# Side-chain changes in a minibinder for a SnoaL-like protein

The target was a SnoaL-like domain-containing protein from Actinomycetes.

Target sequence: MTAVSRNLNAAFAAGNAEAAARLFSAGAVFEDLTLRTTIQGRAAIGRYLGRALRELPYGTGASVRHVVGGEQGGGYEWKADGHTVPRGVVALELGKAGEITRLTTTWDGGLMDEGVLSSPAALSFDR

Starting binder sequence: MEEEEEEEEEEERLLRYFGRSLENQARVFRIIAEMSPGADPDAIYAVVYAEMRYFAKLFRERTGSDDVEELFEEFFREIEEEVREIYRR

Here is the predicted structure of the unmutated complex.
Amino acid sequence: MTAVSRNLNAAFAAGNAEAAARLFSAGAVFEDLTLRTTIQGRAAIGRYLGRALRELPYGTGASVRHVVGGEQGGGYEWKADGHTVPRGVVALELGKAGEITRLTTTWDGGLMDEGVLSSPAALSFDR
Amino acid sequence: MEEEEEEEEEEERLLRYFGRSLENQARVFRIIAEMSPGADPDAIYAVVYAEMRYFAKLFRERTGSDDVEELFEEFFREIEEEVREIYRR
Repeated sequence: MTAVSRNLNAAFAAGNAEAAARLFSAGAVFEDLTLRTTIQGRAAIGRYLGRALRELPYGTGASVRHVVGGEQGGGYEWKADGHTVPRGVVALELGKAGEITRLTTTWDGGLMDEGVLSSPAALSFDR
Repeated sequence: MEEEEEEEEEEERLLRYFGRSLENQARVFRIIAEMSPGADPDAIYAVVYAEMRYFAKLFRERTGSDDVEELFEEFFREIEEEVREIYRR
């Protein structure tokens, strides 16, 4: 967990979507609970992160805190004081080679930005 | 437009927002706990518990209502029971 969380956060901090995507398994799932978005497959995750790392708060410019877990997976908190979204939490499920098989995340900014969360769920845009 | 009606609509949106946030954090917490059977439970609690208390306090300050605090206690109690088995040895 410690190595994986640090490598993932370093790739996010560098805006390096390709480096981040290489940490995932080929059939991995990336799930953002704040945005209600699920992306399947390393290639799709890489394309998503290529767009997302500049605009969404996956820990860009952040420090990793409260890392827990082991070989099966675990979680961590990231903190980015002074940013619009100052913290978030990430859960990781890992394969036997240490590759990420599932990432599930939620982040604070979405809690305070009612427009971001209510638009996809509460408005006619849902369907 | 009536101000009382607008305040009630906004309060309902805030309640749904915080309730969904609670569910999101509980789901992440359960995954972390399941993946970390030998981990320090205090580290897991620190990630989730402090955040939930902060939001309950913020909601009470803005609305004067304890509704979010009651929701957090209910959800957290269910999650805490699952993790407490790991914590107590």

All structures and binding effects described here were computed, and none was measured experimentally.

## 1. Y17->N/Q25->E/I31->Y/I32->N

All these changes lay in the binder's first helix. Y17 had hydrogen-bonded to the backbone of target G110 and touched D113, while Q25 grazed target T106. I31 had rested on target A91, E93 and T104, and I32 on G74, G75 and A91.

The result was a predicted loss, with no reliable binding pose. Making both isoleucines more polar may have weakened their packing against the target's strands.

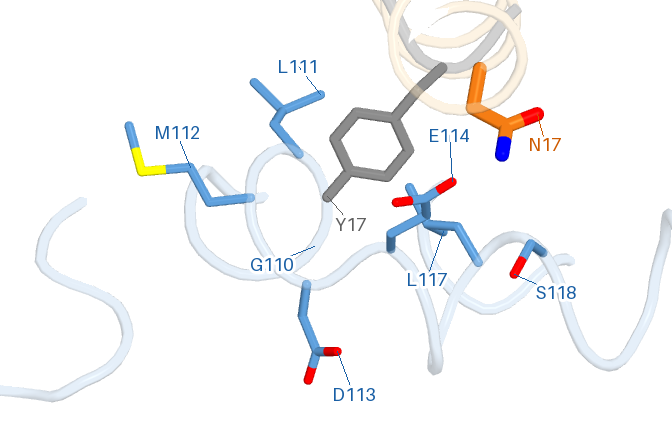
Y17->N overlaid on the earlier pose near target G110 and D113, with the old side chain gray, the new one orange and target residues blue. These views use one predicted model apiece and draw its polar contacts as dashes; some don't hold up in repeat predictions, and the text doesn't count them.

## 2. I31->V/I32->F/E51->I/Y54->V

This candidate changed the same isoleucines and part of the second helix, where E51 formed a salt bridge with target R87 and Y54 had no stable contact.

The predicted effect was negative, and the binder's placement became uncertain. Isoleucine cannot replace the salt bridge, and phenylalanine may have been too bulky at position 32.

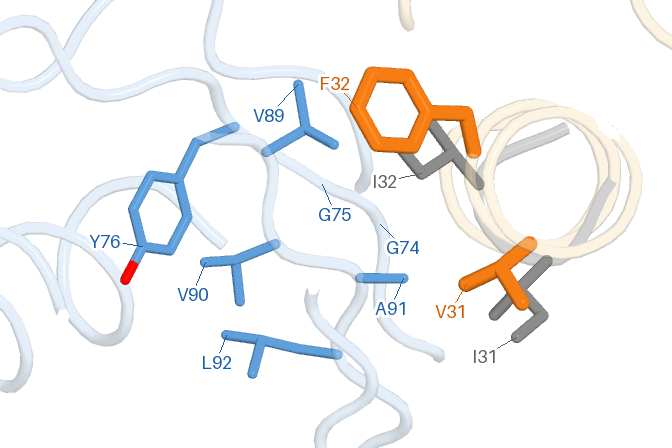
I31->V/I32->F overlaid on the earlier pose near target G74, G75 and A91.

## 3. R20->Q/Q25->K/P37->L/E51->M

R20 had hydrogen-bonded to the backbone of target T34, close to the like-charged R36. Q25 and the loop residue P37 only brushed target T106 and Q72, respectively, and E51 paired with target R87.

The modelled interface deteriorated, leaving no dependable pose. Removal of the acid at position 51 was again a possible cause.

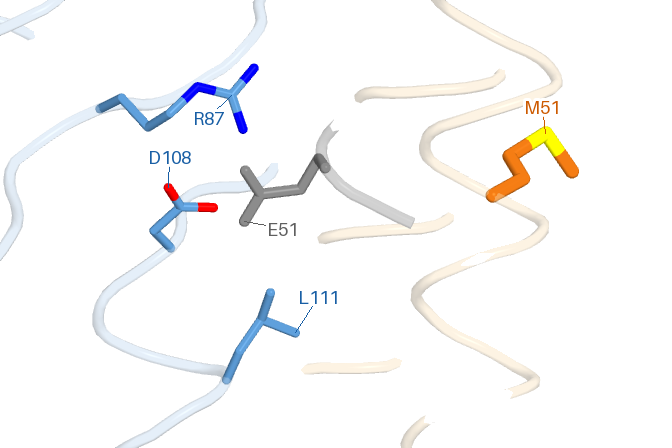
E51->M overlaid on the earlier pose near target R87 and D108.

## 4. D40->I/I44->L/A46->V

D40, in the binder's loop, had no lasting contact. In the second helix, I44 lightly touched target V68, and A46 target H66.

These changes were expected to hurt, and the complex could not be modelled with confidence. Such marginal contacts did not explain the loss.

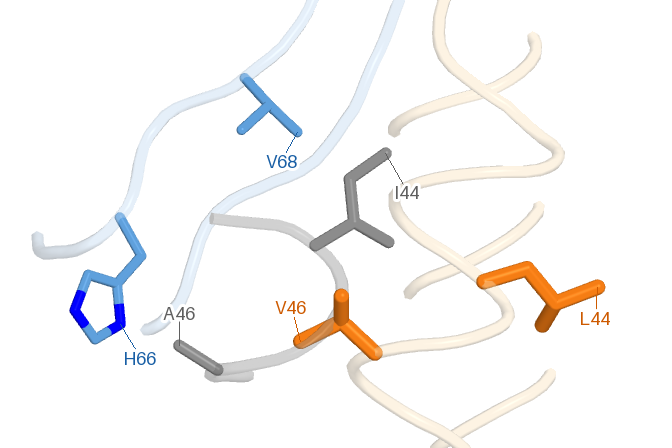
I44->L/A46->V overlaid on the earlier pose near target H66 and V68.

## 5. I32->F/P37->Y/V47->N/E51->D

V47 had sat against target H66, E77 and V89. I32 covered the target's G74 and G75, P37 skimmed its Q72, and E51 reached its R87.

A predicted loss followed, without a well-defined pose. Asparagine may have suited the surface around target V89 poorly, and aspartate may have been too short to reach R87.

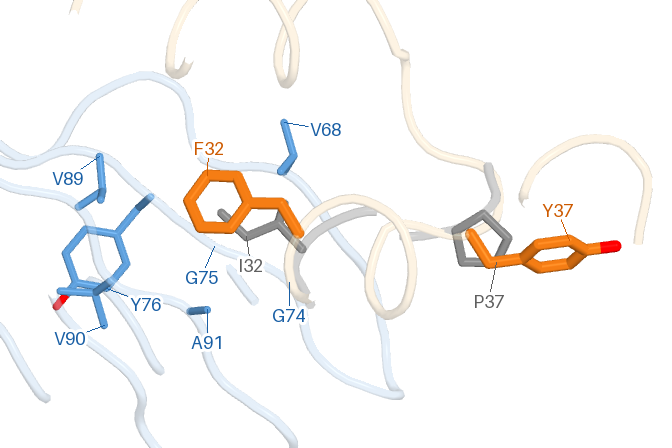
I32->F/P37->Y near target V68, G74, G75 and A91.

## 6. I31->H

Only I31 changed, the residue lying across target A91, E93 and T104.

The predicted effect was negative, and no convincing pose emerged. This isolated change suggested that a flat, polar ring substituted poorly for a branched aliphatic side chain here.

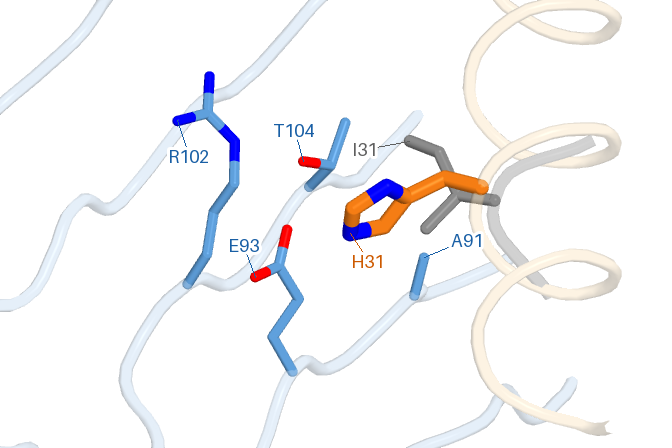
I31->H near target A91, E93 and T104.

## 7. V47->M

V47, in the second helix, had contacted target H66, E77 and V89.

The change gave a large predicted gain, and the candidate became the working design. M47 lay against target H66, Y76 and E77 and made a backbone hydrogen bond with R87. In the first helix, Q25 now packed against target T106, and V28 against A91 and T104. The longer, flexible side chain probably fitted the strands better and helped both helices settle.

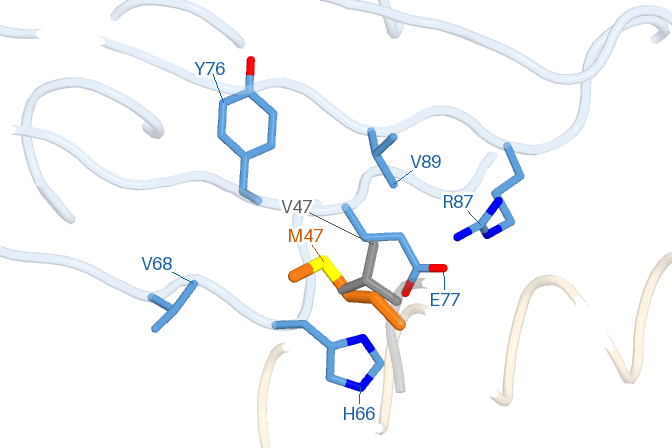
V47->M near target H66, Y76, E77 and R87.

## 8. R20->L/V28->L/F29->M/I31->G

R20 had bonded to the backbone of target T34. V28 had touched target V89, A91, T104 and T105, F29 target V89, and I31 the patch around target A91.

The modelled interface deteriorated sharply. L28 additionally reached target L33 and T106, and M29 kept V89, but L20 lost the hydrogen bond and G31 made no stable contact. Glycine removes a side chain and tends to destabilize helices, which may have outweighed the added packing.

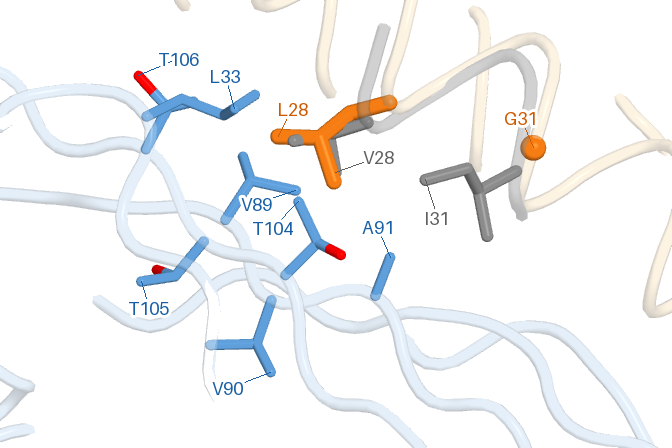
V28->L/I31->G near target L33, V89, A91 and T104.

## 9. R20->Q/R27->F/S36->N/P37->V

R27 had formed a salt bridge with target E31 and leaned on L33, while R20 bonded to target T34. The binder's S36 and P37 made glancing contacts around target G69 and Q72.

The predicted loss was large, and the binder no longer had a credible placement. Removing both arginines may have cost the first helix its polar anchors.

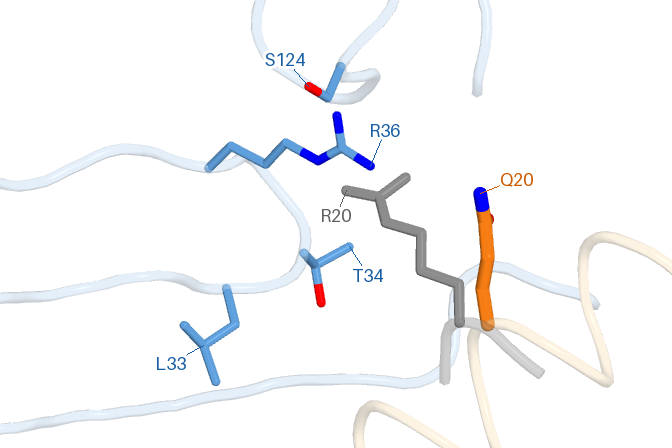
R20->Q overlaid on the earlier pose near target T34 and R36.

## 10. Y17->K/I44->V/A50->R/L58->R

Y17 had hydrogen-bonded to the backbone of target G109 and G110, and I44 had no steady partner. A50 was barely in reach of target E77 and R87, and L58 rested on target G110 and L111.

The modelled interface improved, and this candidate became the working design. In a shifted pose, R50 formed a salt bridge with target E77 and touched H66, while R58 paired with target D108 and bonded to the backbone of T84. K17 touched target G110, and V44 grazed V68. The new charge pairs plausibly outweighed the hydrogen bonds lost from binder positions 17 and 20, although no change was tested alone.

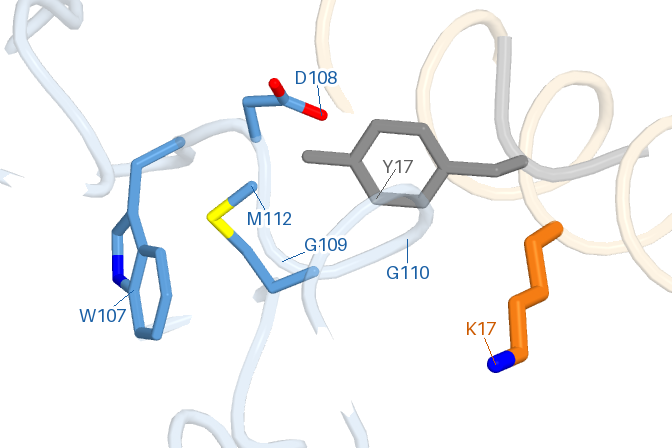
Y17->K near target G109 and G110.

## 11. K17->S/I31->Y/Y54->L/F55->Q

Y54 now lay against target P86, R87 and D108, hydrogen-bonding to the last. K17 touched target G110, I31 covered the A91 patch, and F55 brushed target L111.

The combination was expected to hurt. Y31 gained a hydrogen bond to target E93 but left T104, L54 kept only target R87, and S17 and Q55 had no lasting contacts. Reduced packing in both helices was a likely cause.

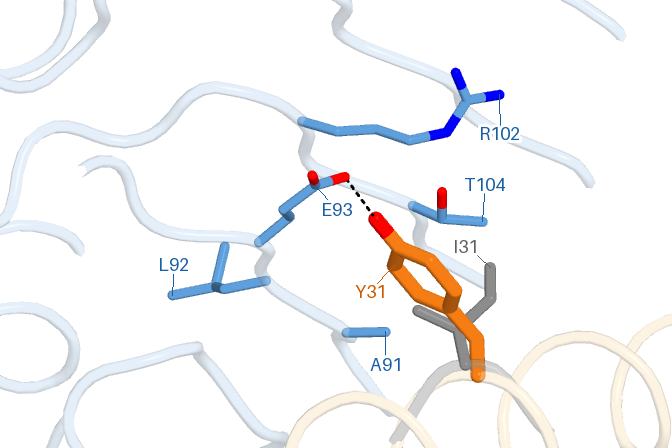
I31->Y near target A91, E93 and R102.

## 12. M35->L

M35, at the end of the first helix, had touched target G73 and E93.

Predicted binding was essentially unchanged, and the change was not kept. L35 made the same contacts, suggesting that either hydrophobic side chain served, although a few contacts elsewhere lapsed.

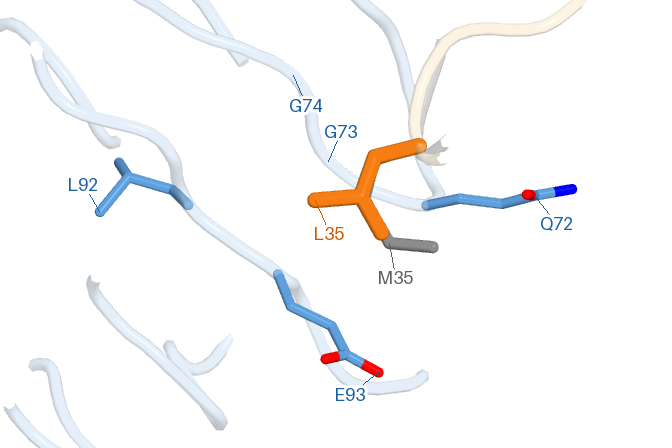
M35->L near target G73 and E93.

## 13. R50->I/Y54->D/R58->V

R50 and R58 had formed salt bridges with target E77 and D108, respectively, and Y54 had hydrogen-bonded to D108.

The predicted effect was negative. D54 gained a salt bridge with target R87, but I50 retained only target H66 and V58 touched only M112. Binder E51 also lay near both target acids. Exchanging positive charge for negative probably suited this acidic region poorly.

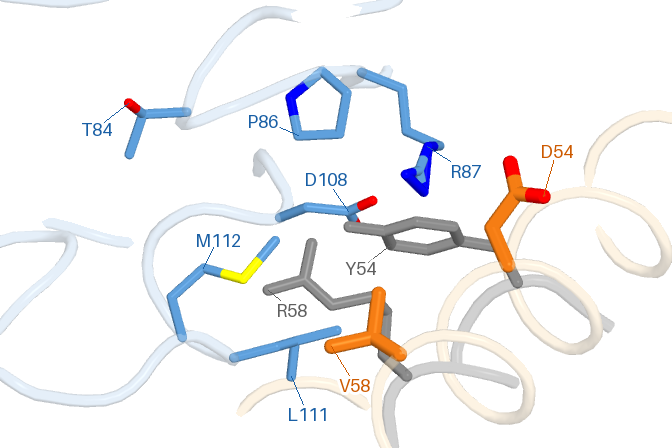
Y54->D/R58->V near target R87, D108 and M112.

## 14. I32->E/P37->A/E51->L/Y54->I

I32 had packed against target G74, G75 and A91, and P37 against Q72. E51 and Y54 both engaged target R87.

A large predicted loss resulted, with no trustworthy pose. Burying a glutamate against the glycines was probably costly, as was giving up the salt bridge, but their effects could not be separated.

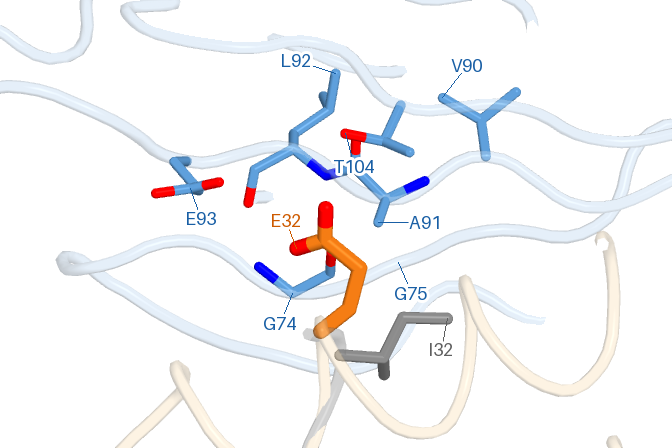
I32->E overlaid on the earlier pose near target G74, G75 and A91.

## 15. Q25->I/M47->V/Y54->D

Q25 had rested on target T106, M47 on target V68, Y76 and E77, and Y54 on target P86, R87 and D108.

The modelled interface deteriorated markedly. V47 touched target H66, V68 and Y76 but not E77, while I25 and D54 made only faint contact. The result was consistent with the earlier advantage of methionine, though losing the tyrosine may also have contributed.

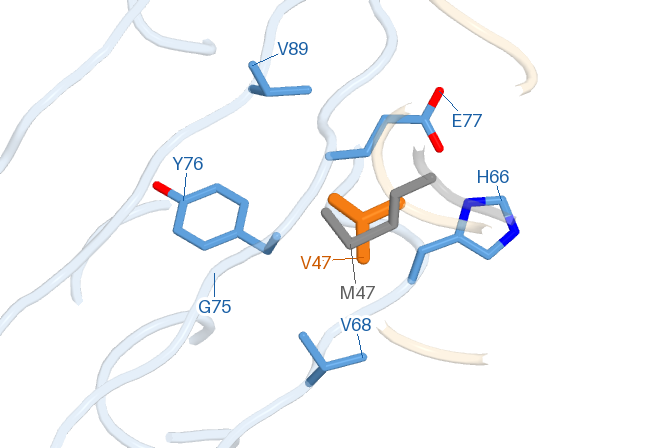
M47->V near target H66, V68, Y76 and E77.

## 16. L14->I/I31->V/S36->A/A43->P

L14 had no stable contact, and I31 spanned target A91, E93 and T104. S36 skimmed target G69, G73 and G74, and A43 target V68.

These changes produced a predicted loss. V31 no longer reached target T104, while the other new residues remained marginal or out of contact. The shorter side chain, or a proline within the second helix, may have loosened the fit.

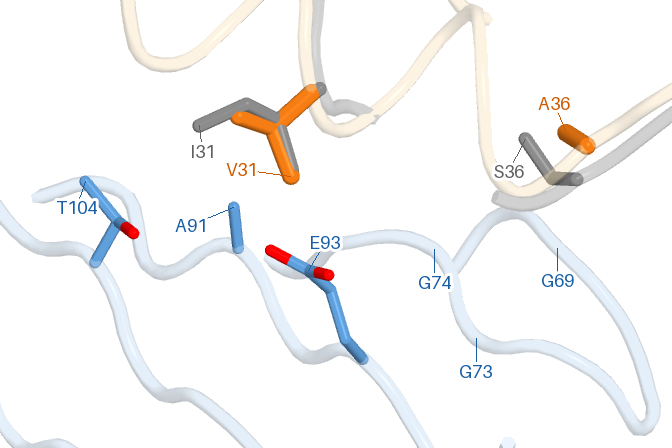
I31->V/S36->A near target G69, G73, A91 and T104.

## 17. L14->M/Q25->L/M35->L

In the first helix, L14 had lacked a steady partner, Q25 had touched target T106, and M35 target G73 and E93.

The predicted effect was strongly positive, making this candidate the working design. M14 reached target D113, and L25 and L35 kept their predecessors' contacts. Binder R13 and K17 gained salt bridges with target D113, and S21 bonded to the backbone of target G109. Because M35->L alone had been neutral, the gain probably involved M14, L25 or both, perhaps through better seating of the helix.

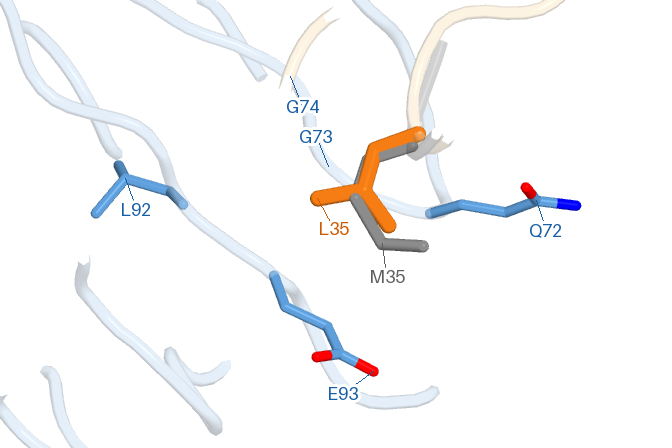
M35->L near target G73 and E93.

## 18. E61->R

E61, in the second helix, had made no stable contact with the target.

Reversing its charge was expected to hurt. R61 also found no partner, yet binder R13, M14 and K17 all lost target D113. Local contacts did not explain this apparently indirect effect.

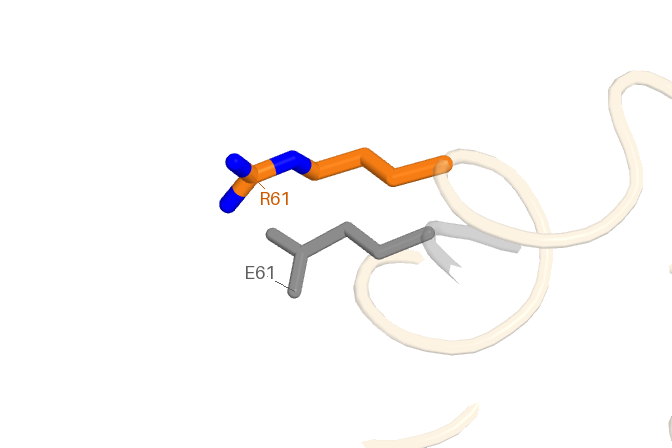
E61->R, with no target residue close enough to be drawn.

## 19. S21->H/E61->R/D67->R

S21 had hydrogen-bonded to the backbone of target G109. Neither E61 nor D67, in the third helix, had a lasting target contact.

The predicted loss was large. H21 hydrogen-bonded to target T106 and the backbone of W107, and the new arginines stayed out of contact. The D113 contacts disappeared, as with E61->R alone. The bulkier histidine or the additional charge reversal may have deepened the loss.

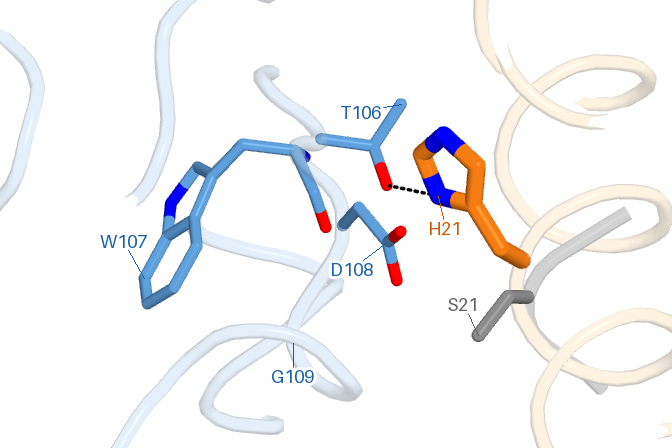
S21->H near target T106, W107, D108 and G109.

## Final design and target preferences

Candidate 17 was the best overall, with a confidently modelled interface and a large predicted gain over the start. It carried L14->M/Y17->K/Q25->L/M35->L/I44->V/V47->M/A50->R/L58->R.

Final binder sequence: MEEEEEEEEEEERMLRKFGRSLENLARVFRIIAELSPGADPDAVYAMVYREMRYFAKRFRERTGSDDVEELFEEFFREIEEEVREIYRR

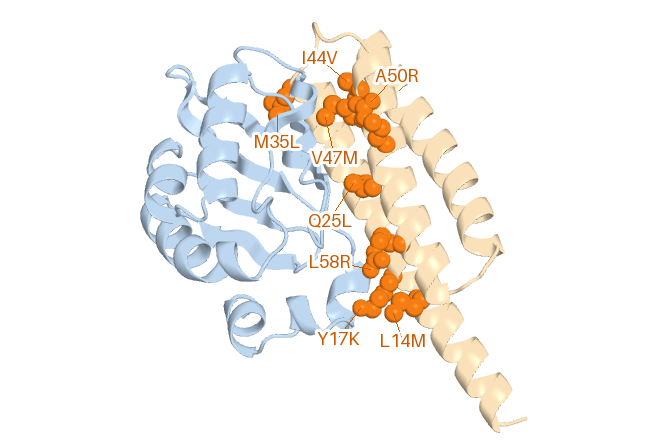
The final complex, with the target pale blue, the binder pale orange and side chains differing from the start as orange spheres.

The predictions favored hydrophobic side chains against the target's strands: binder L25, V28, F29, I31 and I32 over T106, V89, A91 and G74/G75, with leucine or methionine at position 35. The clearest individual preferences were methionine over valine at position 47, beside target Y76 and E77, and isoleucine over histidine at position 31.

Around this core, the predictions favored complementary charges. Binder R13 and K17 paired with target D113, R27 with E31, R50 with E77, and R58 and R62 with D108 and E114, while binder E51 paired with target R87. Binder S21 and N24 supplied hydrogen bonds to the target's backbone, and Y54 covered target P86 and R87.

The models argued against arginine at binder position 61 and against replacing I31. Candidates that replaced I32, E51 or Y54, or removed the paired arginines, also fared worse in the predictions, although those changes were only tested in combination.